Researcher: The binder covers a largely hydrophobic sheet face and an exposed strand edge on a 2OG-Fe dioxygenase family protein from Paenibacillus mucilaginosus.

The target is: MVRRHVRPPRAGERLGHQDHQYRILAKPQEAGLPTPEGIHRDGTTFILTFLIERCSIEGGETGIYSLNREPIGRLTLAEPMDCIIGDDRRTMHGVTPVTLRPGAESGYRDVLIAAFTKIPRGND

The starting minibinder, 93 residues long, is: QIPIIFIRFSKYLEEAEKNGEKAFEKKLKKRFAEIQEFLEKLDKESVLRFIKQLEESIKEYEKRKGKRAKIYIKVLKIMIKMIKEYFKKKEKQ

Here is the predicted structure of the unmutated complex.
Amino acid sequence: MVRRHVRPPRAGERLGHQDHQYRILAKPQEAGLPTPEGIHRDGTTFILTFLIERCSIEGGETGIYSLNREPIGRLTLAEPMDCIIGDDRRTMHGVTPVTLRPGAESGYRDVLIAAFTKIPRGND
Amino acid sequence: QIPIIFIRFSKYLEEAEKNGEKAFEKKLKKRFAEIQEFLEKLDKESVLRFIKQLEESIKEYEKRKGKRAKIYIKVLKIMIKMIKEYFKKKEKQ
């Protein structure tokens, strides 16, 4: 029901198979969890996230932290095509739960996530 | 050395609707310098994979209709164009 967000790419993984679109659902009395694991790193080089759409939800704030878990900043992908690019080697991140706006019966947060790993060390 | 970049494309698209596509591209170009700095830390193969991923996302959203899909495609095409122009300049020595 809740889709897991970005998994780390692996060696040999095809381009575009990094879960192009994640939809996190919010339901009455059941918040959607974009990062159920909490504050984390994905083990990649960098992660790019585009907001596609927010529908009838609140929350979904991105927190950015140092590797010592100290807050660096907070921001919400709120408008279509808001884009965040993060250095996954130097930061950790988490996203707060998404909850329904008053009066809504369902809602969602759609993002496109692309994760990049510096794999080809044998490029030469 | 920027650990995170945030871009609110809606402001740039709003500019394009009011003042034309050239005004939009001019403002986005300033933000693109930060993207280029980040891309310079990756080898060319990694950047090409990034471009391919953006191109595949465009193909997926071309199957859809609606204003949001069109905005998404337009933004991704502009990003790809700027990345390709950057590397074309580097190849000219």

How do they meet?

Modeller: Every structure and binding outcome here is computed, with nothing measured. The binder's strand pairs with the target's through backbone hydrogen bonds to Cys83, Ile85 and Asp87, while its helices cover the sheet. Each step makes swaps in the binder and is compared with the reference, the best design so far.

Researcher: Binder Leu42, in a loop, rests on target Phe46, and helical Leu76 on target Phe50. Do Leu42→Tyr and Leu76→Ile leave binding unchanged?

Modeller: Yes, predicted binding is about the same, so the reference stands. Both keep their partners, with Tyr42 adding target Thr45 and Ile76 adding target Met81. The extra contact brings no evident benefit.

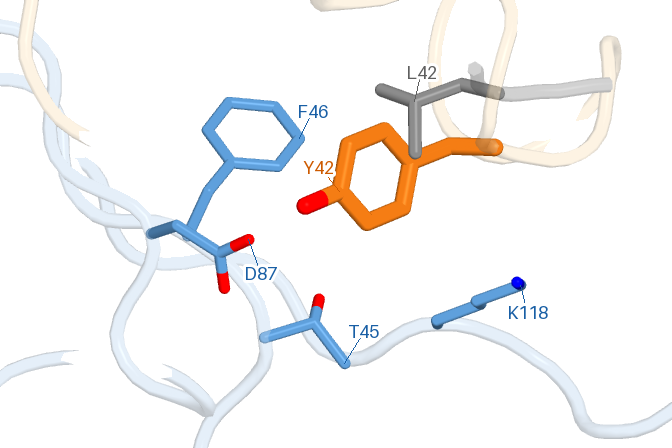
Leu42→Tyr beside target Thr45, Phe46, Asp87 and Lys118, with the old side chain gray, the new one orange and target residues blue. These views use one predicted model apiece and draw its polar contacts as dashes; a bond that most other predictions lack is treated as absent in the text.

Researcher: Strand residue Ile4 touches target Ile64, while helical Arg68 lies against target Pro80 and forms a salt bridge with Glu53. Which direction does binding move with Ile4→Phe and Arg68→Gln?

Modeller: Upward in the prediction, making this the new reference. Phe4 spreads across target Ile64, Ile72, Gly73 and Ile84, and Gln68 trades the salt bridge for a hydrogen bond to the target's Ile52 backbone. The ring plausibly covers that hydrophobic patch better, though either swap could be responsible.

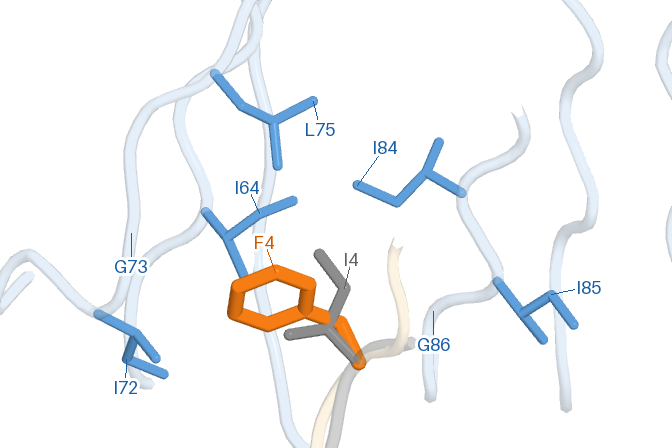
Ile4→Phe among target Ile64, Ile72, Gly73, Leu75 and Ile84.

Researcher: Phe6, on the same strand, contacts target Leu75, Leu77 and Asp82. Can the Phe6→Tyr variant out-bind the reference?

Modeller: No, it is predicted to fall short. Tyr6 keeps the leucines but loses Asp82, and binder Arg8 and Ser10 lose their bonds to target Glu79, with Ser10 turning to Asp82. The added hydroxyl may unsettle this polar network.

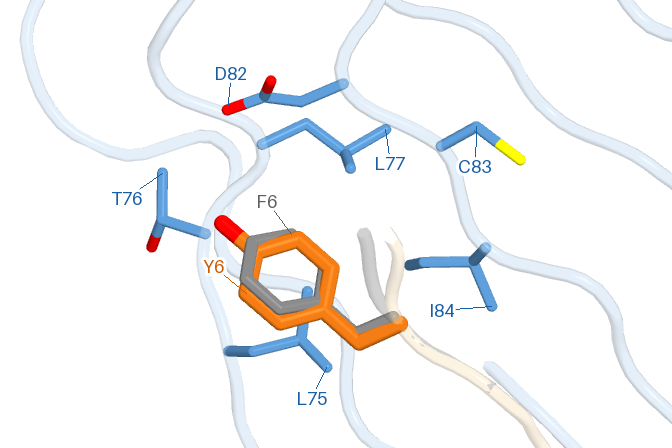
Phe6→Tyr near target Leu75, Leu77, Asp82 and Ile84.

Researcher: Phe9, in the first helix, sits against target Phe50, Met81 and Cys83. Suppose we introduce Phe9→Glu. What happens to binding?

Modeller: Predicted binding decreases sharply, and the binder can no longer be placed reliably. There are no new contacts to trust, but burying a carboxylate among those nonpolar side chains would probably be costly.

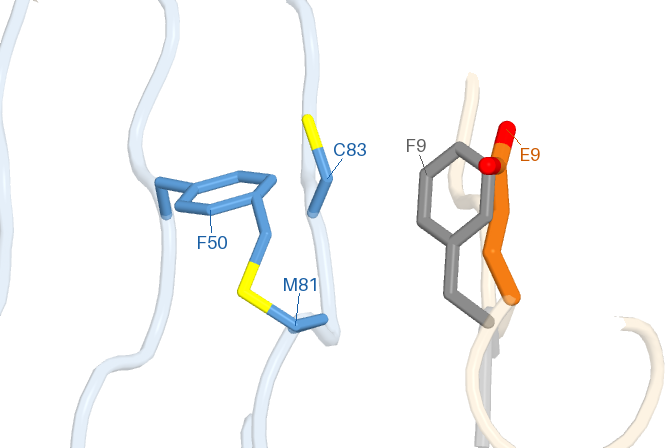
Phe9→Glu with target Phe50, Met81 and Cys83.

Researcher: On the later helices, Tyr61 hydrogen-bonds to target Gln21 and Val75 touches target Phe50 and Met81. Should Tyr61→Leu with Val75→Tyr be considered a downgrade?

Modeller: Yes, a predicted downgrade. Leu61 cannot make that hydrogen bond and only grazes target Ile52, while Tyr75 keeps just Met81. The missing hydroxyl or an ill-fitting ring could each explain it.

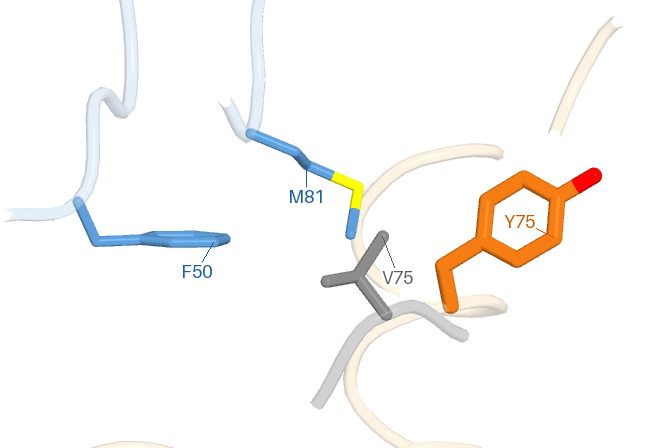
Val75→Tyr beside target Phe50 and Met81.

Researcher: Helical Arg49 has no lasting partner, and Met79, on the last helix, leans on target Phe50. Do Arg49→Ser and Met79→Trp leave binding unchanged?

Modeller: No, computed binding goes down. Ser49 brushes target His17, and Trp79 contacts target Leu48 instead of Phe50. Binder Phe9 also loses target Phe50, so the bulky indole may disrupt packing, though this step cannot separate the swaps.

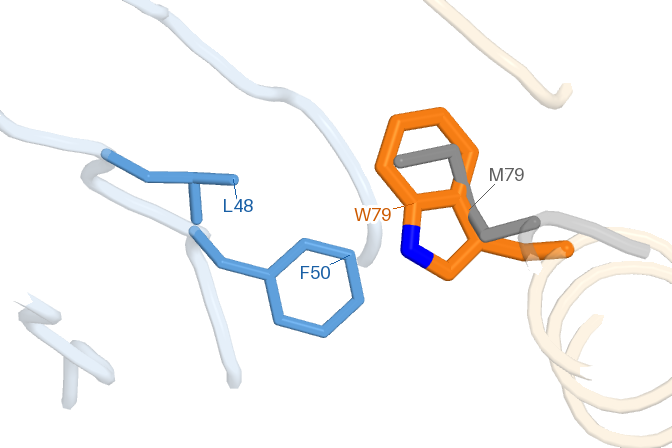
Met79→Trp with target Leu48 and Phe50.

Researcher: Ser10, in the first helix, hydrogen-bonds to target Glu79. Which direction does binding move with Ser10→Asp?

Modeller: Steeply downward, by prediction. Asp10 finds no stable partner, and binder Arg8 loses its salt bridge to Glu79. Replacing a hydrogen-bond donor with a negative charge probably repels that glutamate.

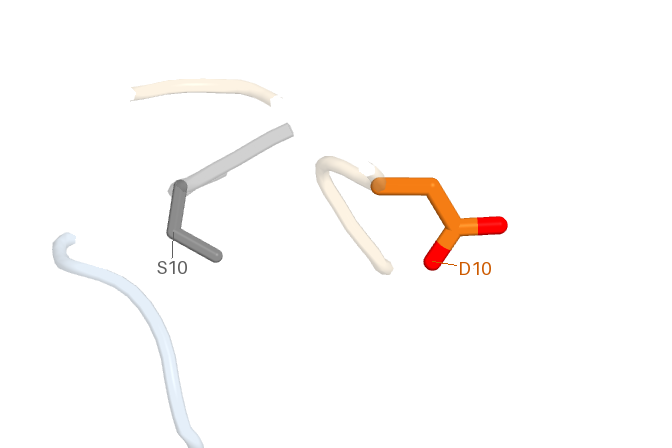
Ser10→Asp, with the old binder laid onto the new pose and no target residue near enough to draw.

Researcher: Arg8, in the loop after the strand, forms salt bridges with target Glu79 and Asp82. Helical Ile80 makes no regular target contact. Can Arg8→Lys with Ile80→Thr out-bind the reference?

Modeller: No, its modelled binding falls short. Lys8 holds only Asp82, and Thr80 still has no partner. Arginine's broad guanidinium group may span two acids better than lysine's amine, although Thr80 could also affect the binder's own fold.

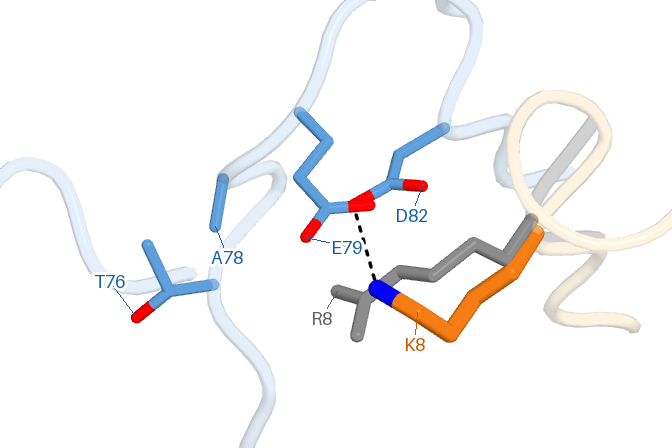
Arg8→Lys near target Thr76, Ala78, Glu79 and Asp82.

Researcher: Strand residue Ile5 pairs with target Ile85 through the backbone. What happens to binding with Ile5→Val?

Modeller: Predicted binding stays put, as does the reference. Val5 keeps the same pairing, which presumably needs nothing from isoleucine's extra carbon.

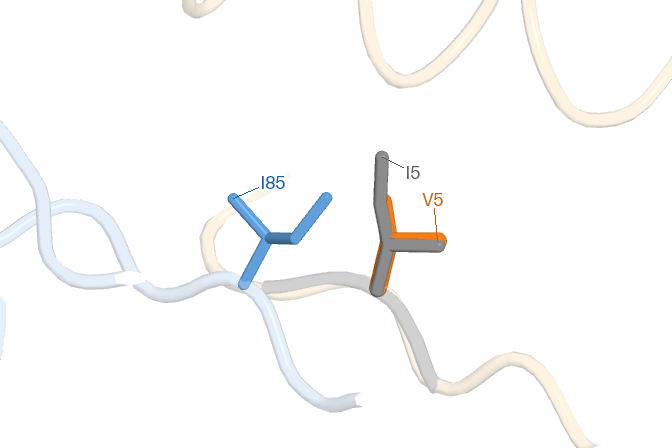
Ile5→Val beside target Ile85.

Researcher: Back to Arg8, which bridges target Glu79 and Asp82. Is Arg8→Phe a downgrade?

Modeller: Yes, a large predicted downgrade. Phe8 settles against target Leu75, both salt bridges disappear, and binder Ser10 loses Glu79 too. Taken with the lysine variant, this suggests that the acidic patch favors a positive group able to reach both carboxylates.

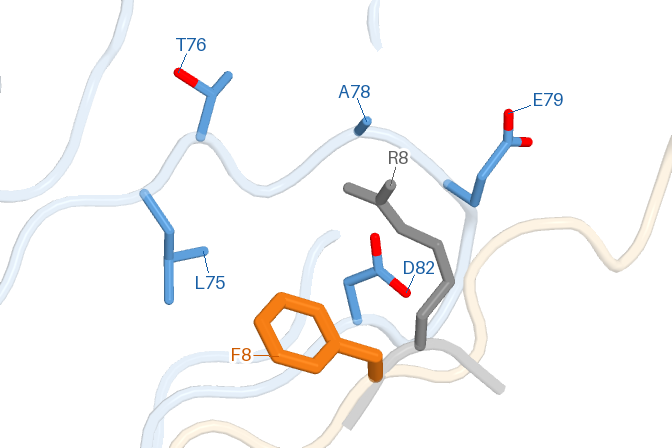
Arg8→Phe near target Leu75, Glu79 and Asp82.

Researcher: In the reference, Leu42 touches target Phe46 and Phe116. Does Leu42→Val leave binding unchanged?

Modeller: No, predicted binding goes up, and this becomes the reference. Val42 keeps both partners, but the binder shifts: its Asp43 pairs backbone to backbone with target Thr117, and its Phe38 and Ser46 reach target Phe116. That seems to outweigh losses such as the bridge from binder Arg8 to Glu79. Valine may let the loop settle closer, though the earlier tyrosine variant's tie argues against a simple size rule.

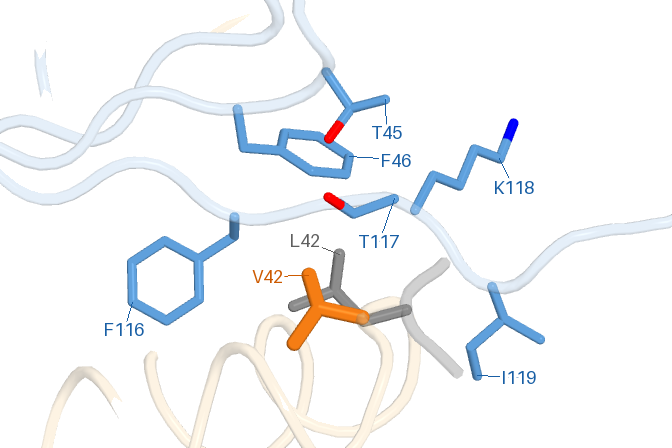
Leu42→Val among target Thr45, Phe46, Phe116 and Thr117.

Researcher: Pro3, just before the strand, makes a backbone hydrogen bond with target Asp87. The binder's helical Phe50 contacts target Leu48, Phe50, Ala114 and Phe116. Which direction does binding move with Pro3→Leu and Phe50→Ala?

Modeller: Upward in the model, so both swaps enter the reference. Leu3 keeps the backbone bond and adds target Arg90 and Thr91, while Ala50 retains only Phe116. The binder shifts again, its first two residues hydrogen-bonding to Arg90 and its Arg8 regaining Glu79. Leucine may secure the chain's end, or alanine may let the helix reseat; neither is isolated.

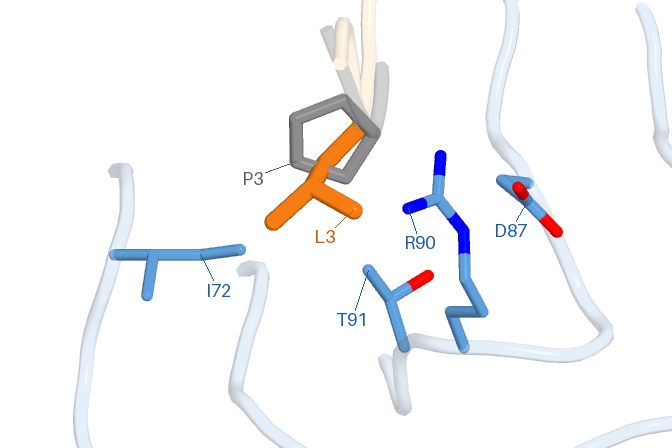
Pro3→Leu with target Ile72, Asp87, Arg90 and Thr91.

Researcher: Ile71, on the last helix, only skims target Met81. Can the Ile71→Thr variant out-bind the reference?

Modeller: No, it ties in the prediction and is set aside. Thr71 is equally peripheral, which probably explains why a more polar side chain is tolerated.

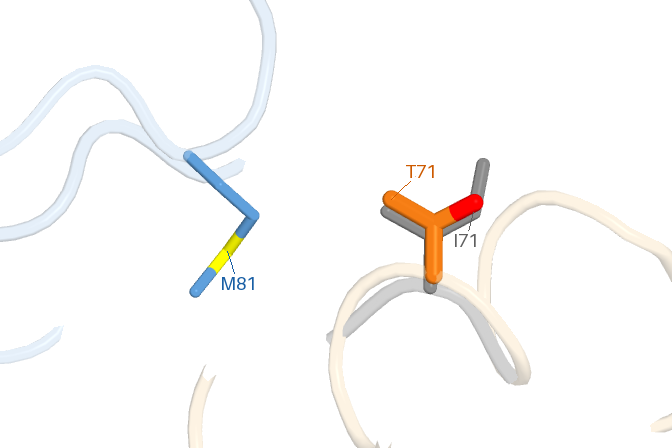
Ile71→Thr near target Met81.

Researcher: Ile5 has its backbone pairing with target Ile85, and helical Leu54 touches target Ala114. What happens to binding if we introduce Ile5→Leu and Leu54→His?

Modeller: Expected binding stays put, and neither swap is kept. Leu5 retains the pairing and also packs against Ile85, while His54 hydrogen-bonds to target Asp19 and touches Leu112. The binder's first residues release target Arg90, so gains and losses may cancel.

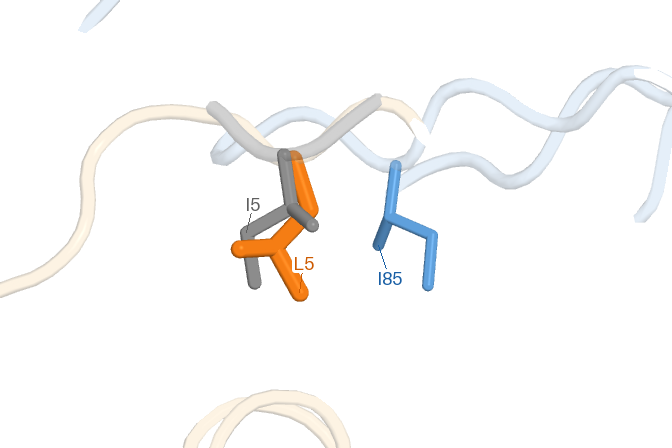
Ile5→Leu beside target Ile85.

Researcher: Arg49 now hydrogen-bonds to the backbone of target Thr117 and lies against Ile119. Should Arg49→Ser alone be considered a downgrade?

Modeller: No, essentially a lateral move in the prediction, leaving the reference in place. Ser49 only brushes target Ala115 and Thr117, so arginine's contacts seem dispensable. That casts suspicion on Met79→Trp in the earlier pair, although the pose has since changed.

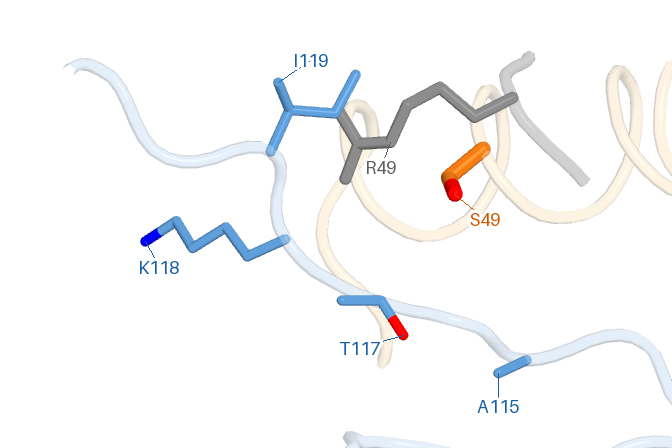
Arg49→Ser near target Ala115, Thr117, Lys118 and Ile119.

Researcher: Phe38, in the second helix, contacts target Phe46, Ile85 and Asp87. Does Phe38→Tyr leave binding unchanged?

Modeller: No, predicted binding goes up, and the swap is kept. Tyr38 holds Phe46 and Asp87 but leaves Ile85. Binder Phe9, Leu39 and Val42 gain target Phe50, Phe116 and Thr117, respectively. A hydroxyl may suit this partly polar rim, but no hydrogen bond from it appears, so the contacts give only a partial explanation.

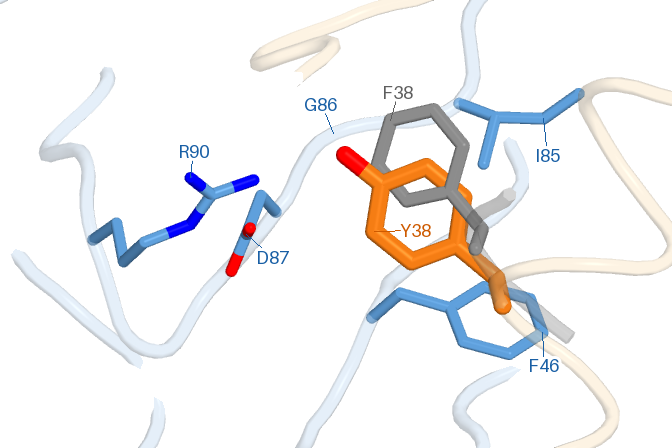
Phe38→Tyr among target Phe46, Ile85, Asp87 and Arg90.

Researcher: Which design is best overall?

Modeller: That one, carrying Pro3→Leu, Ile4→Phe, Phe38→Tyr, Leu42→Val, Phe50→Ala and Arg68→Gln. It is predicted to bind far better than the start, with a confidently modelled interface.

Its sequence is: QILFIFIRFSKYLEEAEKNGEKAFEKKLKKRFAEIQEYLEKVDKESVLRAIKQLEESIKEYEKRKGKQAKIYIKVLKIMIKMIKEYFKKKEKQ

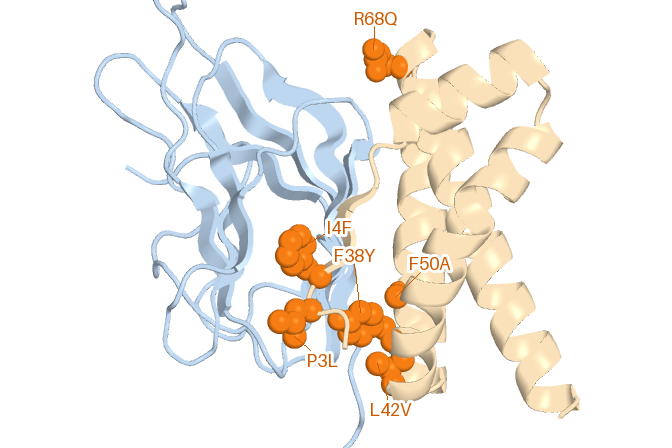
The final complex, with the target pale blue, the binder pale orange and side chains that differ from the start as orange spheres.

Researcher: What does this target want from a binder?

Modeller: The predictions favor a strand that pairs with target Cys83, Ile85 and Asp87, with latitude among aliphatic side chains at binder position 5. They favor Phe6 against the target's leucines, Phe9 against its Phe50 and Met81, and Arg8 with Ser10 facing its acidic Glu79 and Asp82.

Around the target's Phe46, they prefer binder Tyr38 and compact Val42. Hydrophobic Leu3 and Phe4, small Ala50 and neutral Gln68 belong to the favored design too, though each arrived in a pair. Binder positions 49 and 71 look forgiving.

They disfavor acids at binder positions 9 and 10, an aromatic in place of Arg8 and a hydroxyl on Phe6. Less certainly, they argue against lysine at 8, losing Tyr61, and bulky rings at 75 or 79, beside the target's Phe50.